# Side-chain swaps in a minibinder against serotonin N-acetyltransferase

The target was serotonin N-acetyltransferase from Lophotrochozoa.

Target sequence: MYTFDYLDIRPLHKDDINVAFDLEIEGYPEDEAATYDILNYRHTEAPELNRGCFHGDELIGFVSATRYHEDTLKDEAMNMHIPNGESVCIHSVCVKESRRRQGVATHMLKEFINYVKHEEKDAHRILLICKSKLIPLYTRAGFIFKCKSNVVHGKETWYELEVQLKSRENCEELTYNGY

Starting binder: QESIEEVRSILNELLSNEQFEEIMEEYGDDFEEGEDFPSEEFIESIDDPELRELLRRFFRLIERLEELQ

Predicted structure:
């Protein structure tokens, strides 16, 4: 059981991007890590969706995301932000190595979901892709397994997961006596 | 399609397992690499045989999905 009252989650500042990049290359293999330019692009175009976790002044983790207009995370979403798109696509979830295994990533994910739900009111869903080993971790955070992803990124297979935020027909428990 | 529903079913069972919750508290934020979790050696270290079987079934289903082209 962890408490996180000492952590501050807020949008990354321009000056944080170098440290965020350091965390990205620490957390992902070279053929999967976002480049500095891509991280900077995402922060510039979608500052509220690129959020850091701070202990005092130290950036110890971050979530990087953009908007996309389709209900599935495709290759182009990896390199672009589409304003007003209905989907929020998470591209990176990173925790500084010395801070891992303390529940920080799960905390950041839950706070991000809560932020989007309450502050990104036109968003319908949150999407991500992850490797098979991480599916249980994201499921515990509230994501639902969707499909094998068609995105080609590095050499590994990726899987798409989703959090529904707005759905007109999310409930399958509706029962009709008629017809 | 059927494999997707099987994956979801196993994940729901995992979410209700008490030892799985303990494991996730210890390993849950090691997202960036994940190679240490869940290795076969790690799965064999799990005391609950039901949880071991759930994890093995899960990854076996994932392997099947990977093989579908």

All structures and binding effects described here were computed, not measured.

## The first two helices and the adjoining loop

Trial 1 put aspartate in place of the binder's Leu15, which lay against the target's Thr139 and Arg140, and valine in place of Glu21, which formed a salt bridge with that arginine. Predicted binding got worse. Asp15 took over the salt bridge but lost Thr139, while Val21 rested against Arg140. The new charge pair may not have repaid the lost nonpolar contact, although the swaps were not separated.

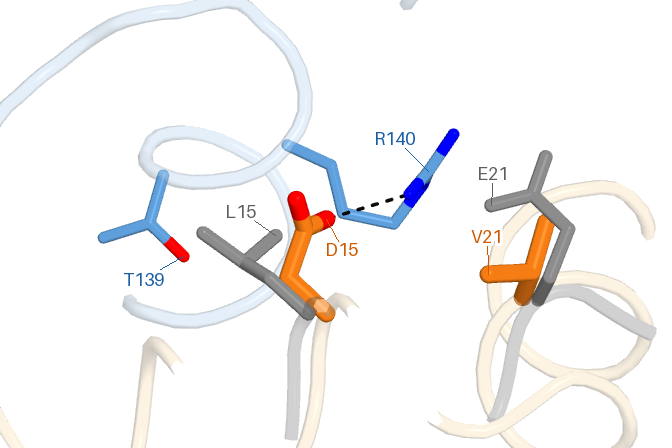
Aspartate in place of Leu15 and valine in place of Glu21 near the target's Thr139 and Arg140, with old side chains gray, new ones orange and target residues blue. Dashes in these pictures mark polar contacts in a single prediction; the text counts only contacts that most of the models share.

Trial 2 tried aspartate in place of Glu21, shortening the binder's partner for the target's Arg140. Modelled binding came out about equal to that of the current lead, still the starting design. The shorter acid kept the salt bridge, which probably explains the tolerance.

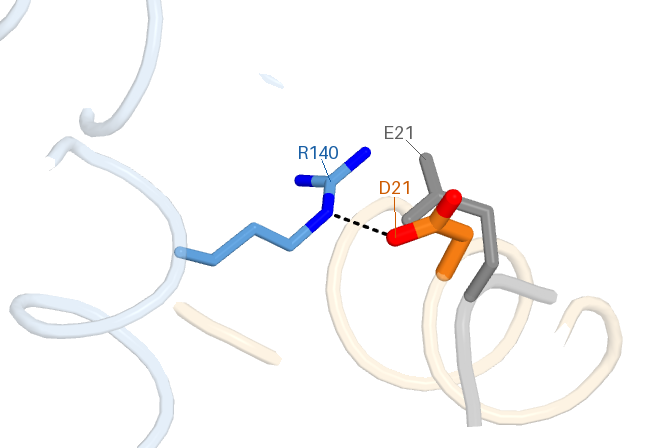
Aspartate in place of Glu21, with the target's Arg140.

Trial 3 combined valine in place of the binder's Ile23, which had no consistent target contact, with leucine in place of Pro38, a loop residue grazing the target's Lys133. Engagement was predicted to be enhanced, and both swaps were carried forward. Val23 stayed off the target, and Leu38 only brushed Lys133 and Pro136. These contacts do not explain the gain.

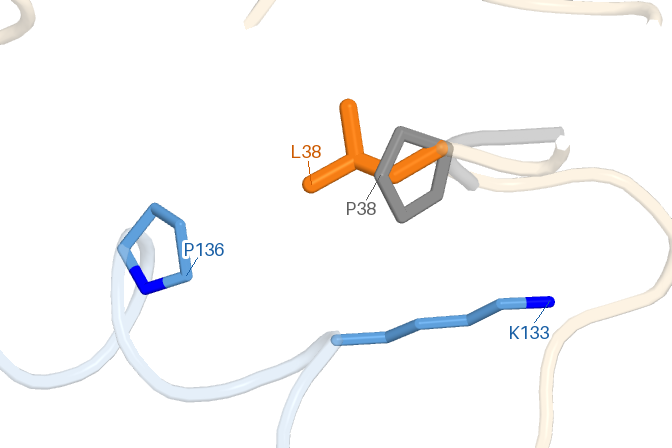
Leucine in place of Pro38, with the target's Lys133 and Pro136.

Trial 4 placed isoleucine in place of the binder's Val7, which met the target's Phe145, and alanine in place of Glu53, which lay off the interface. Judged against the current lead, the pair conferred essentially no change in predicted binding. Ile7 met the same ring and Ala53 remained out of contact, so the extra methyl group at position 7 apparently added little.

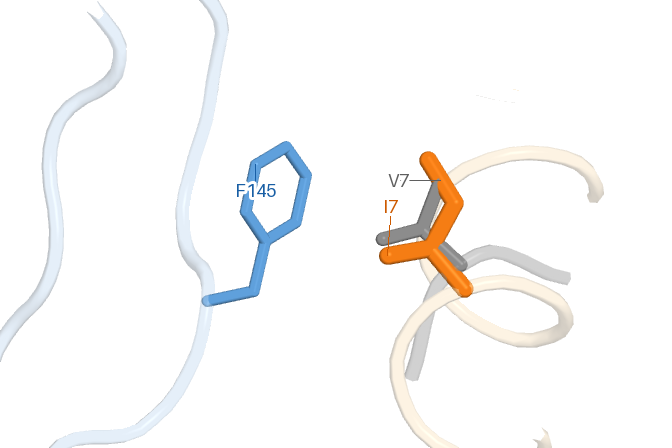
Isoleucine in place of Val7, with the target's Phe145.

## The central loop and the outer helices

Trial 5 introduced histidine in place of the binder's Glu32, which touched the target's Gly27 and paired with its Arg100. The variant was expected to come out level with the current lead. His32 lay against both residues and hydrogen-bonded to the Gly27 backbone, perhaps offsetting the lost salt bridge.

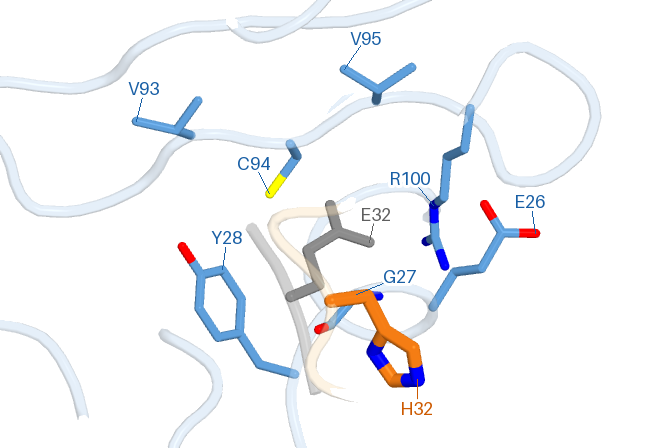
Histidine in place of Glu32, with target residues including Gly27 and Arg100.

Trial 6 used tyrosine in place of both Phe31 and Glu66 of the binder. Phe31 sat among the target's Val93, Ala105, Leu109, Leu137 and Tyr138, while Glu66 touched Thr157 and hydrogen-bonded to Tyr159 and, through its backbone, Lys148. According to the model, the swaps likely had little effect on binding. Tyr31 kept the same neighbors, suggesting room for a hydroxyl. Tyr66 retained the backbone bond and lay against Phe145, Lys148 and Tyr159.

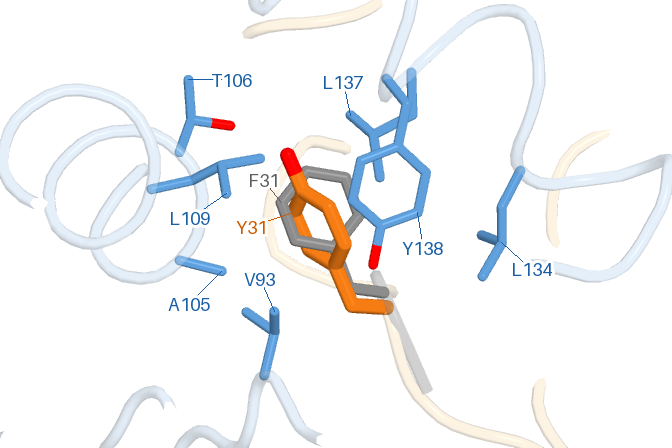
Tyrosine in place of Phe31, with target residues including Val93, Ala105, Leu137 and Tyr138.

Trial 7 put asparagine in place of both Asp29 and Phe31. The binder's Asp29 hydrogen-bonded to the target's backbone from Gly103 to Ala105, and Phe31 filled the neighboring hydrophobic pocket. Here, computed binding got worse. Asn29 lost those bonds, and Asn31 left the pocket to hydrogen-bond with the target's Tyr28. Backbone amides at the start of a helix often hold an anion well, so either the lost charge or the vacated pocket could have been responsible.

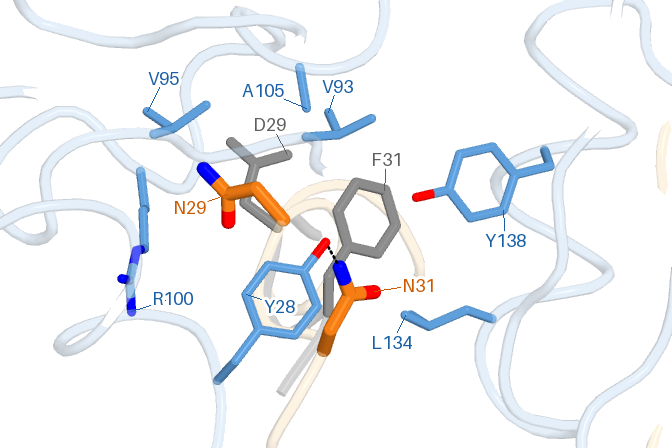
Asparagine in place of Asp29 and Phe31, with the old binder overlaid on the new pose near the target's Tyr28, Val93 and Ala105.

Trial 8 tried tryptophan in place of Ile4, in the binder's first helix, which rested on the target's Phe145. Predicted binding came out far weaker than for the current lead. Trp4 met the target's Cys147 instead, Val7 and Arg8 lost their contacts, and Leu11 and Asn12 took over at Phe145. The bulky indole seems to have pushed the helix out of register with the target's strand.

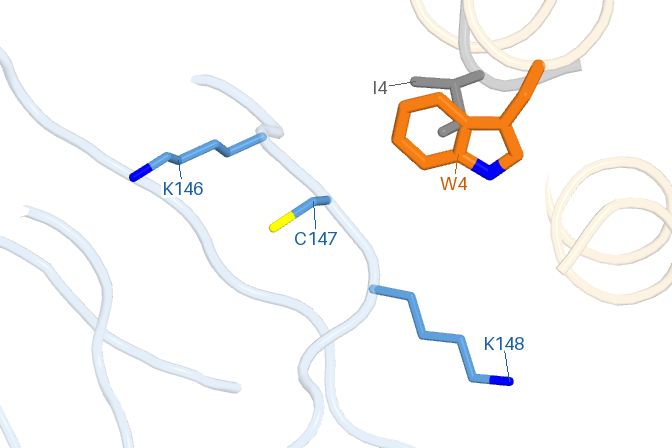
Tryptophan in place of Ile4, with the old binder overlaid on the new pose beside the target's Lys146, Cys147 and Lys148.

Trial 9 reversed a charge, with lysine in place of the binder's Glu66, the neighbor of the target's Lys148, Thr157 and Tyr159. Engagement was predicted to be preserved. Lys66 lost the Tyr159 hydrogen bond but kept the Thr157 contact and the backbone bond to Lys148. Neither requires a particular charge, which may explain the indifference.

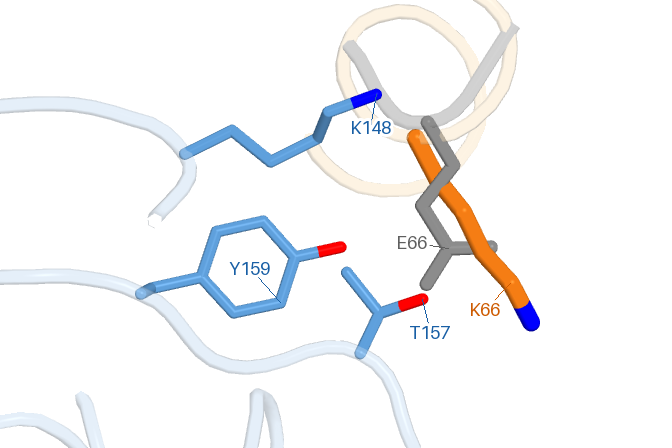
Lysine in place of Glu66, with the target's Lys148, Thr157 and Tyr159.

## Around the hydrophobic pocket

Trial 10 paired methionine in place of the binder's Leu15, beside the target's Thr139 and Arg140, with proline in place of Phe31, the occupant of the pocket. Against the current lead, the pair conferred improved binding in the model, and both swaps were kept. Met15 additionally reached the target's Pro136. Pro31 met Val93, Cys94, Val95 and Ala105, giving up Leu109, Leu137 and Tyr138, while the binder's Asp29 and Asp30 gained bonds to the target's Arg101. Methionine's reach or a loop stiffened by proline could each have helped.

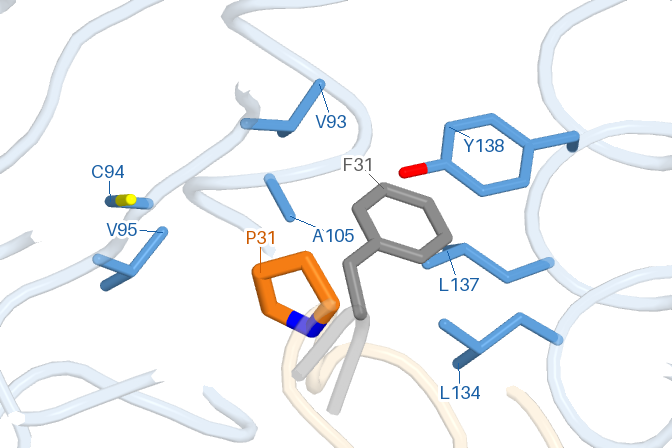
Proline in place of Phe31, with target residues including Val93, Cys94, Val95 and Ala105.

Trial 11 introduced glutamate in place of the binder's Asp29, now bonded to the target's backbone at Arg101 and from Gly103 to Thr106, and valine in place of Leu38, which grazed Lys133 and Pro136. The variant was expected to fall far behind the current lead. Glu29 kept a hydrogen bond to the Thr106 side chain and paired with Arg140, but lost the backbone bonds. Val38 made no lasting contact. The longer acid probably overshot its site, though the valine may have contributed.

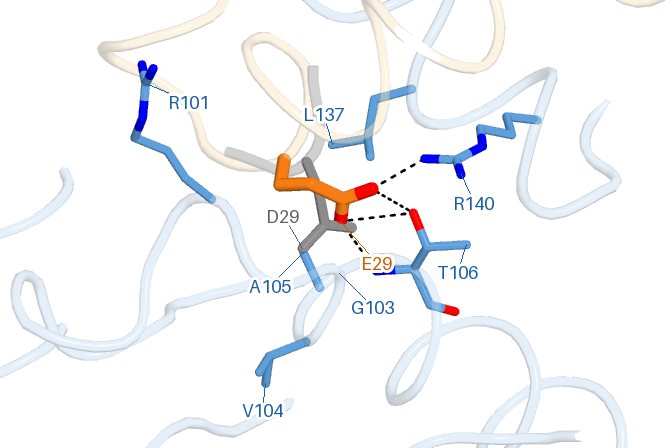
Glutamate in place of Asp29, with target residues including Arg101, Gly103, Thr106 and Arg140.

Trial 12 put arginine in place of the binder's Pro31, which lay on the target's Val93 to Val95 and Ala105, and methionine in place of Glu66, beside Lys148 and Thr157. The model indicated that the swaps likely diminished binding. Met66 kept the old contacts. Arg31 hydrogen-bonded to the target's Tyr28, Tyr138 and Val93 backbone, while the binder's Asp29 lost its hold on Thr106. Since position 66 had tolerated other swaps, a long cation in a largely nonpolar pocket was the likelier cause.

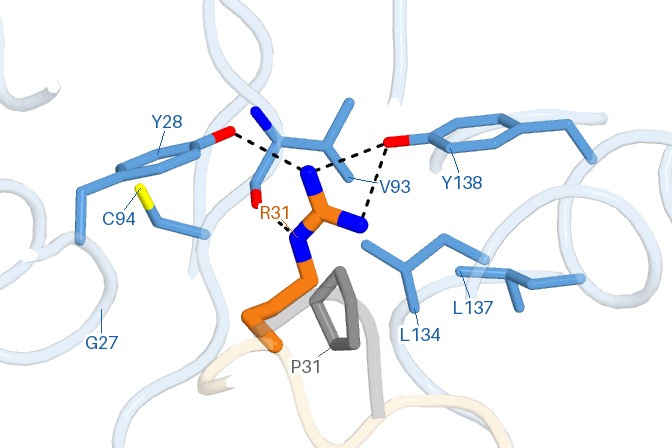
Arginine in place of Pro31, with target residues including Tyr28, Val93 and Tyr138.

## The binder's tail and second helix

Trial 13 tried isoleucine in place of Leu68, a residue near the binder's C-terminus with no persistent target contact. Predicted binding stayed about where it was. Ile68 made no such contact either, so side-chain branching presumably mattered little here.

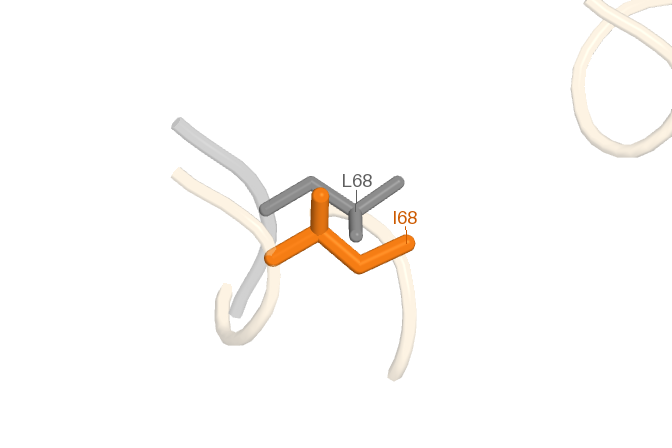
Isoleucine in place of Leu68, with no target residue near enough to be drawn.

Trial 14 combined glutamine in place of the binder's Glu21, the partner of the target's Arg140, with glutamate in place of Pro49, away from the interface. Computed binding came out about equal to that of the current lead. Neither new residue held a target contact. The salt bridge therefore appeared dispensable, which suggests that position 15 caused the loss in trial 1.

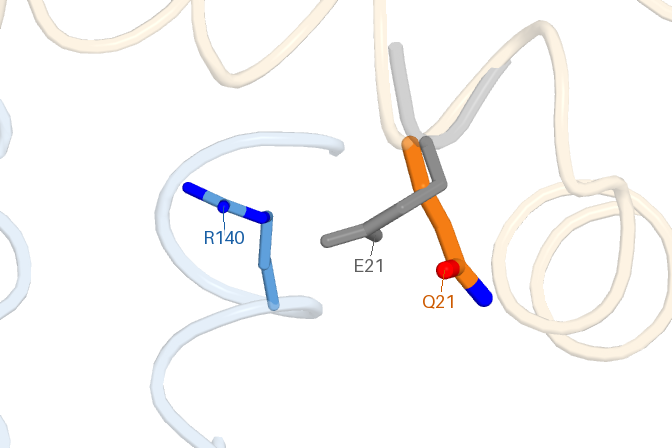
Glutamine in place of Glu21, with the target's Arg140.

## The central loop and the fourth helix

Trial 15 again put histidine in place of the binder's Glu32, which now touched the target's Gly27, paired with Arg100 and hydrogen-bonded to the Val95 backbone. Engagement was predicted to be enhanced, and this design became the current lead. His32 bonded to the backbones of Gly27 and Val95 and nestled against Gly27, Tyr28, Cys94 and Arg100. The same swap had been neutral in trial 5, so the neighboring Pro31 may have positioned the ring for this closer fit.

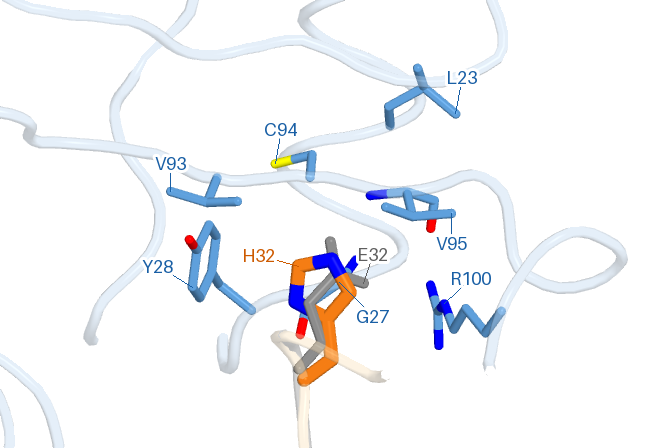
Histidine in place of Glu32, with target residues including Gly27, Tyr28, Cys94, Val95 and Arg100.

Trial 16 restored leucine in place of the binder's Met15, which spanned the target's Pro136, Thr139 and Arg140, and glutamate in place of His32, lodged between Gly27 and Val95. Judged against the current lead, the pair conferred diminished predicted binding. Leu15 lost Pro136, and Glu32 regained the Arg100 salt bridge but gave up the backbone bonds, Tyr28 and Cys94. Given trial 15, losing histidine could account for this, leaving methionine's share unresolved.

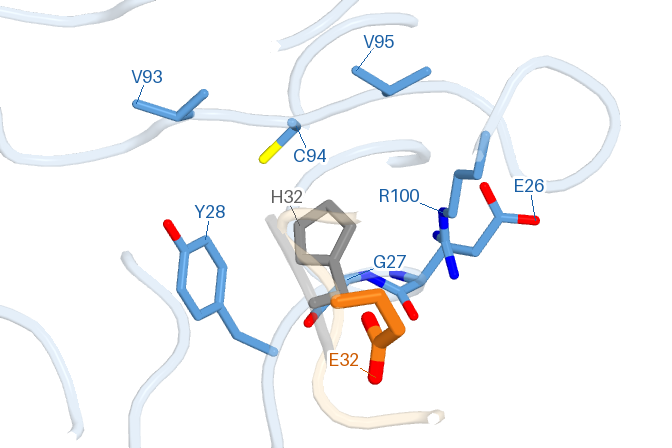
Glutamate in place of His32, with target residues including Gly27, Tyr28, Val95 and Arg100.

Trial 17 used valine in place of the binder's Ile62, which touched the target's Tyr159, and asparagine in place of Leu65, which touched Phe145. The variant was expected to finish level with the current lead. Val62 stayed on Tyr159 and added a backbone hydrogen bond to it. Asn65 only skimmed the target's Lys148, which lost its bonds to the binder's backbone. This end of the helix either contributed little or traded losses for gains.

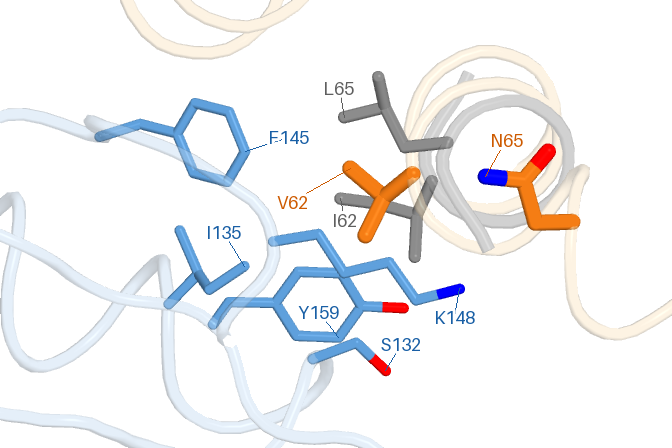
Valine in place of Ile62 and asparagine in place of Leu65, with target residues including Phe145, Lys148 and Tyr159.

Trial 18 put isoleucine in place of the binder's Asp29, whose hydrogen bonds ran to the target's Arg101 and from Gly103 to Thr106. By the model's account, the swap likely diminished binding. Ile29 turned to the target's Leu137, and the binder's Gly28 formed backbone bonds with Gln102 and Gly103. These apparently could not replace a carboxylate cradled by backbone amides.

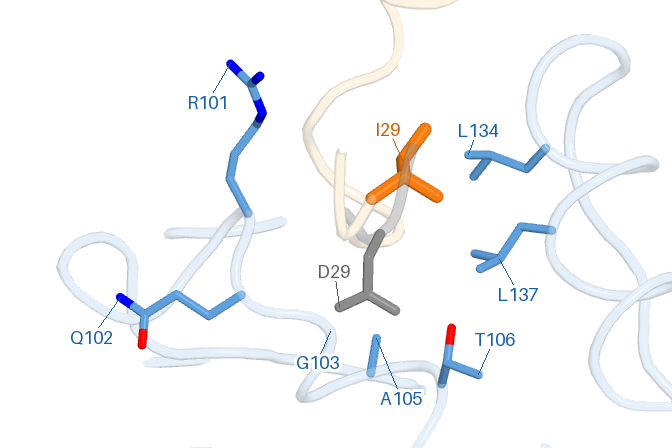
Isoleucine in place of Asp29, with target residues including Gly103, Ala105, Thr106 and Leu137.

## The interface as a whole

The best design came from trial 15 and carried Met15, Val23, Pro31, His32 and Leu38. It was predicted to bind far better than the start, with a confidently modelled interface.

Final binder: QESIEEVRSILNELMSNEQFEEVMEEYGDDPHEGEDFLSEEFIESIDDPELRELLRRFFRLIERLEELQ

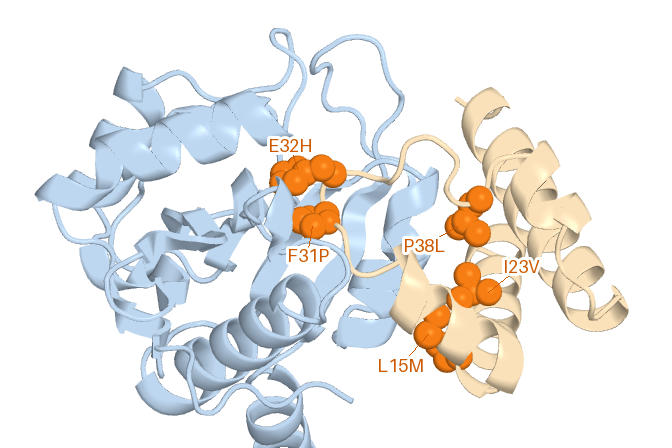
The final complex, with the target pale blue, the binder pale orange and side chains that differ from the start as orange spheres.

The predictions favored an interface centered on the binder's loop. Position 29 called for aspartate against the target's backbone from Gly103 to Thr106, as every variant with a longer, neutral or hydrophobic replacement fared worse. Position 31 suited proline or an aromatic ring near the target's Val93 and Ala105, whereas designs with asparagine or arginine fell behind. With Pro31 present, histidine was preferred at position 32, between the target's Gly27 and Val95.

Along the binder's helices, the predictions favored a modest aliphatic residue at positions 4 and 7 against the target's Phe145, and a nonpolar one at position 15 beside Thr139 and Arg140. Val23 and Leu38 helped as a pair, for unclear reasons, while positions 21, 62, 65, 66 and 68 allowed some latitude. The changes to avoid were bulk at position 4 and giving up close packing or backbone hydrogen bonds in exchange for a salt bridge.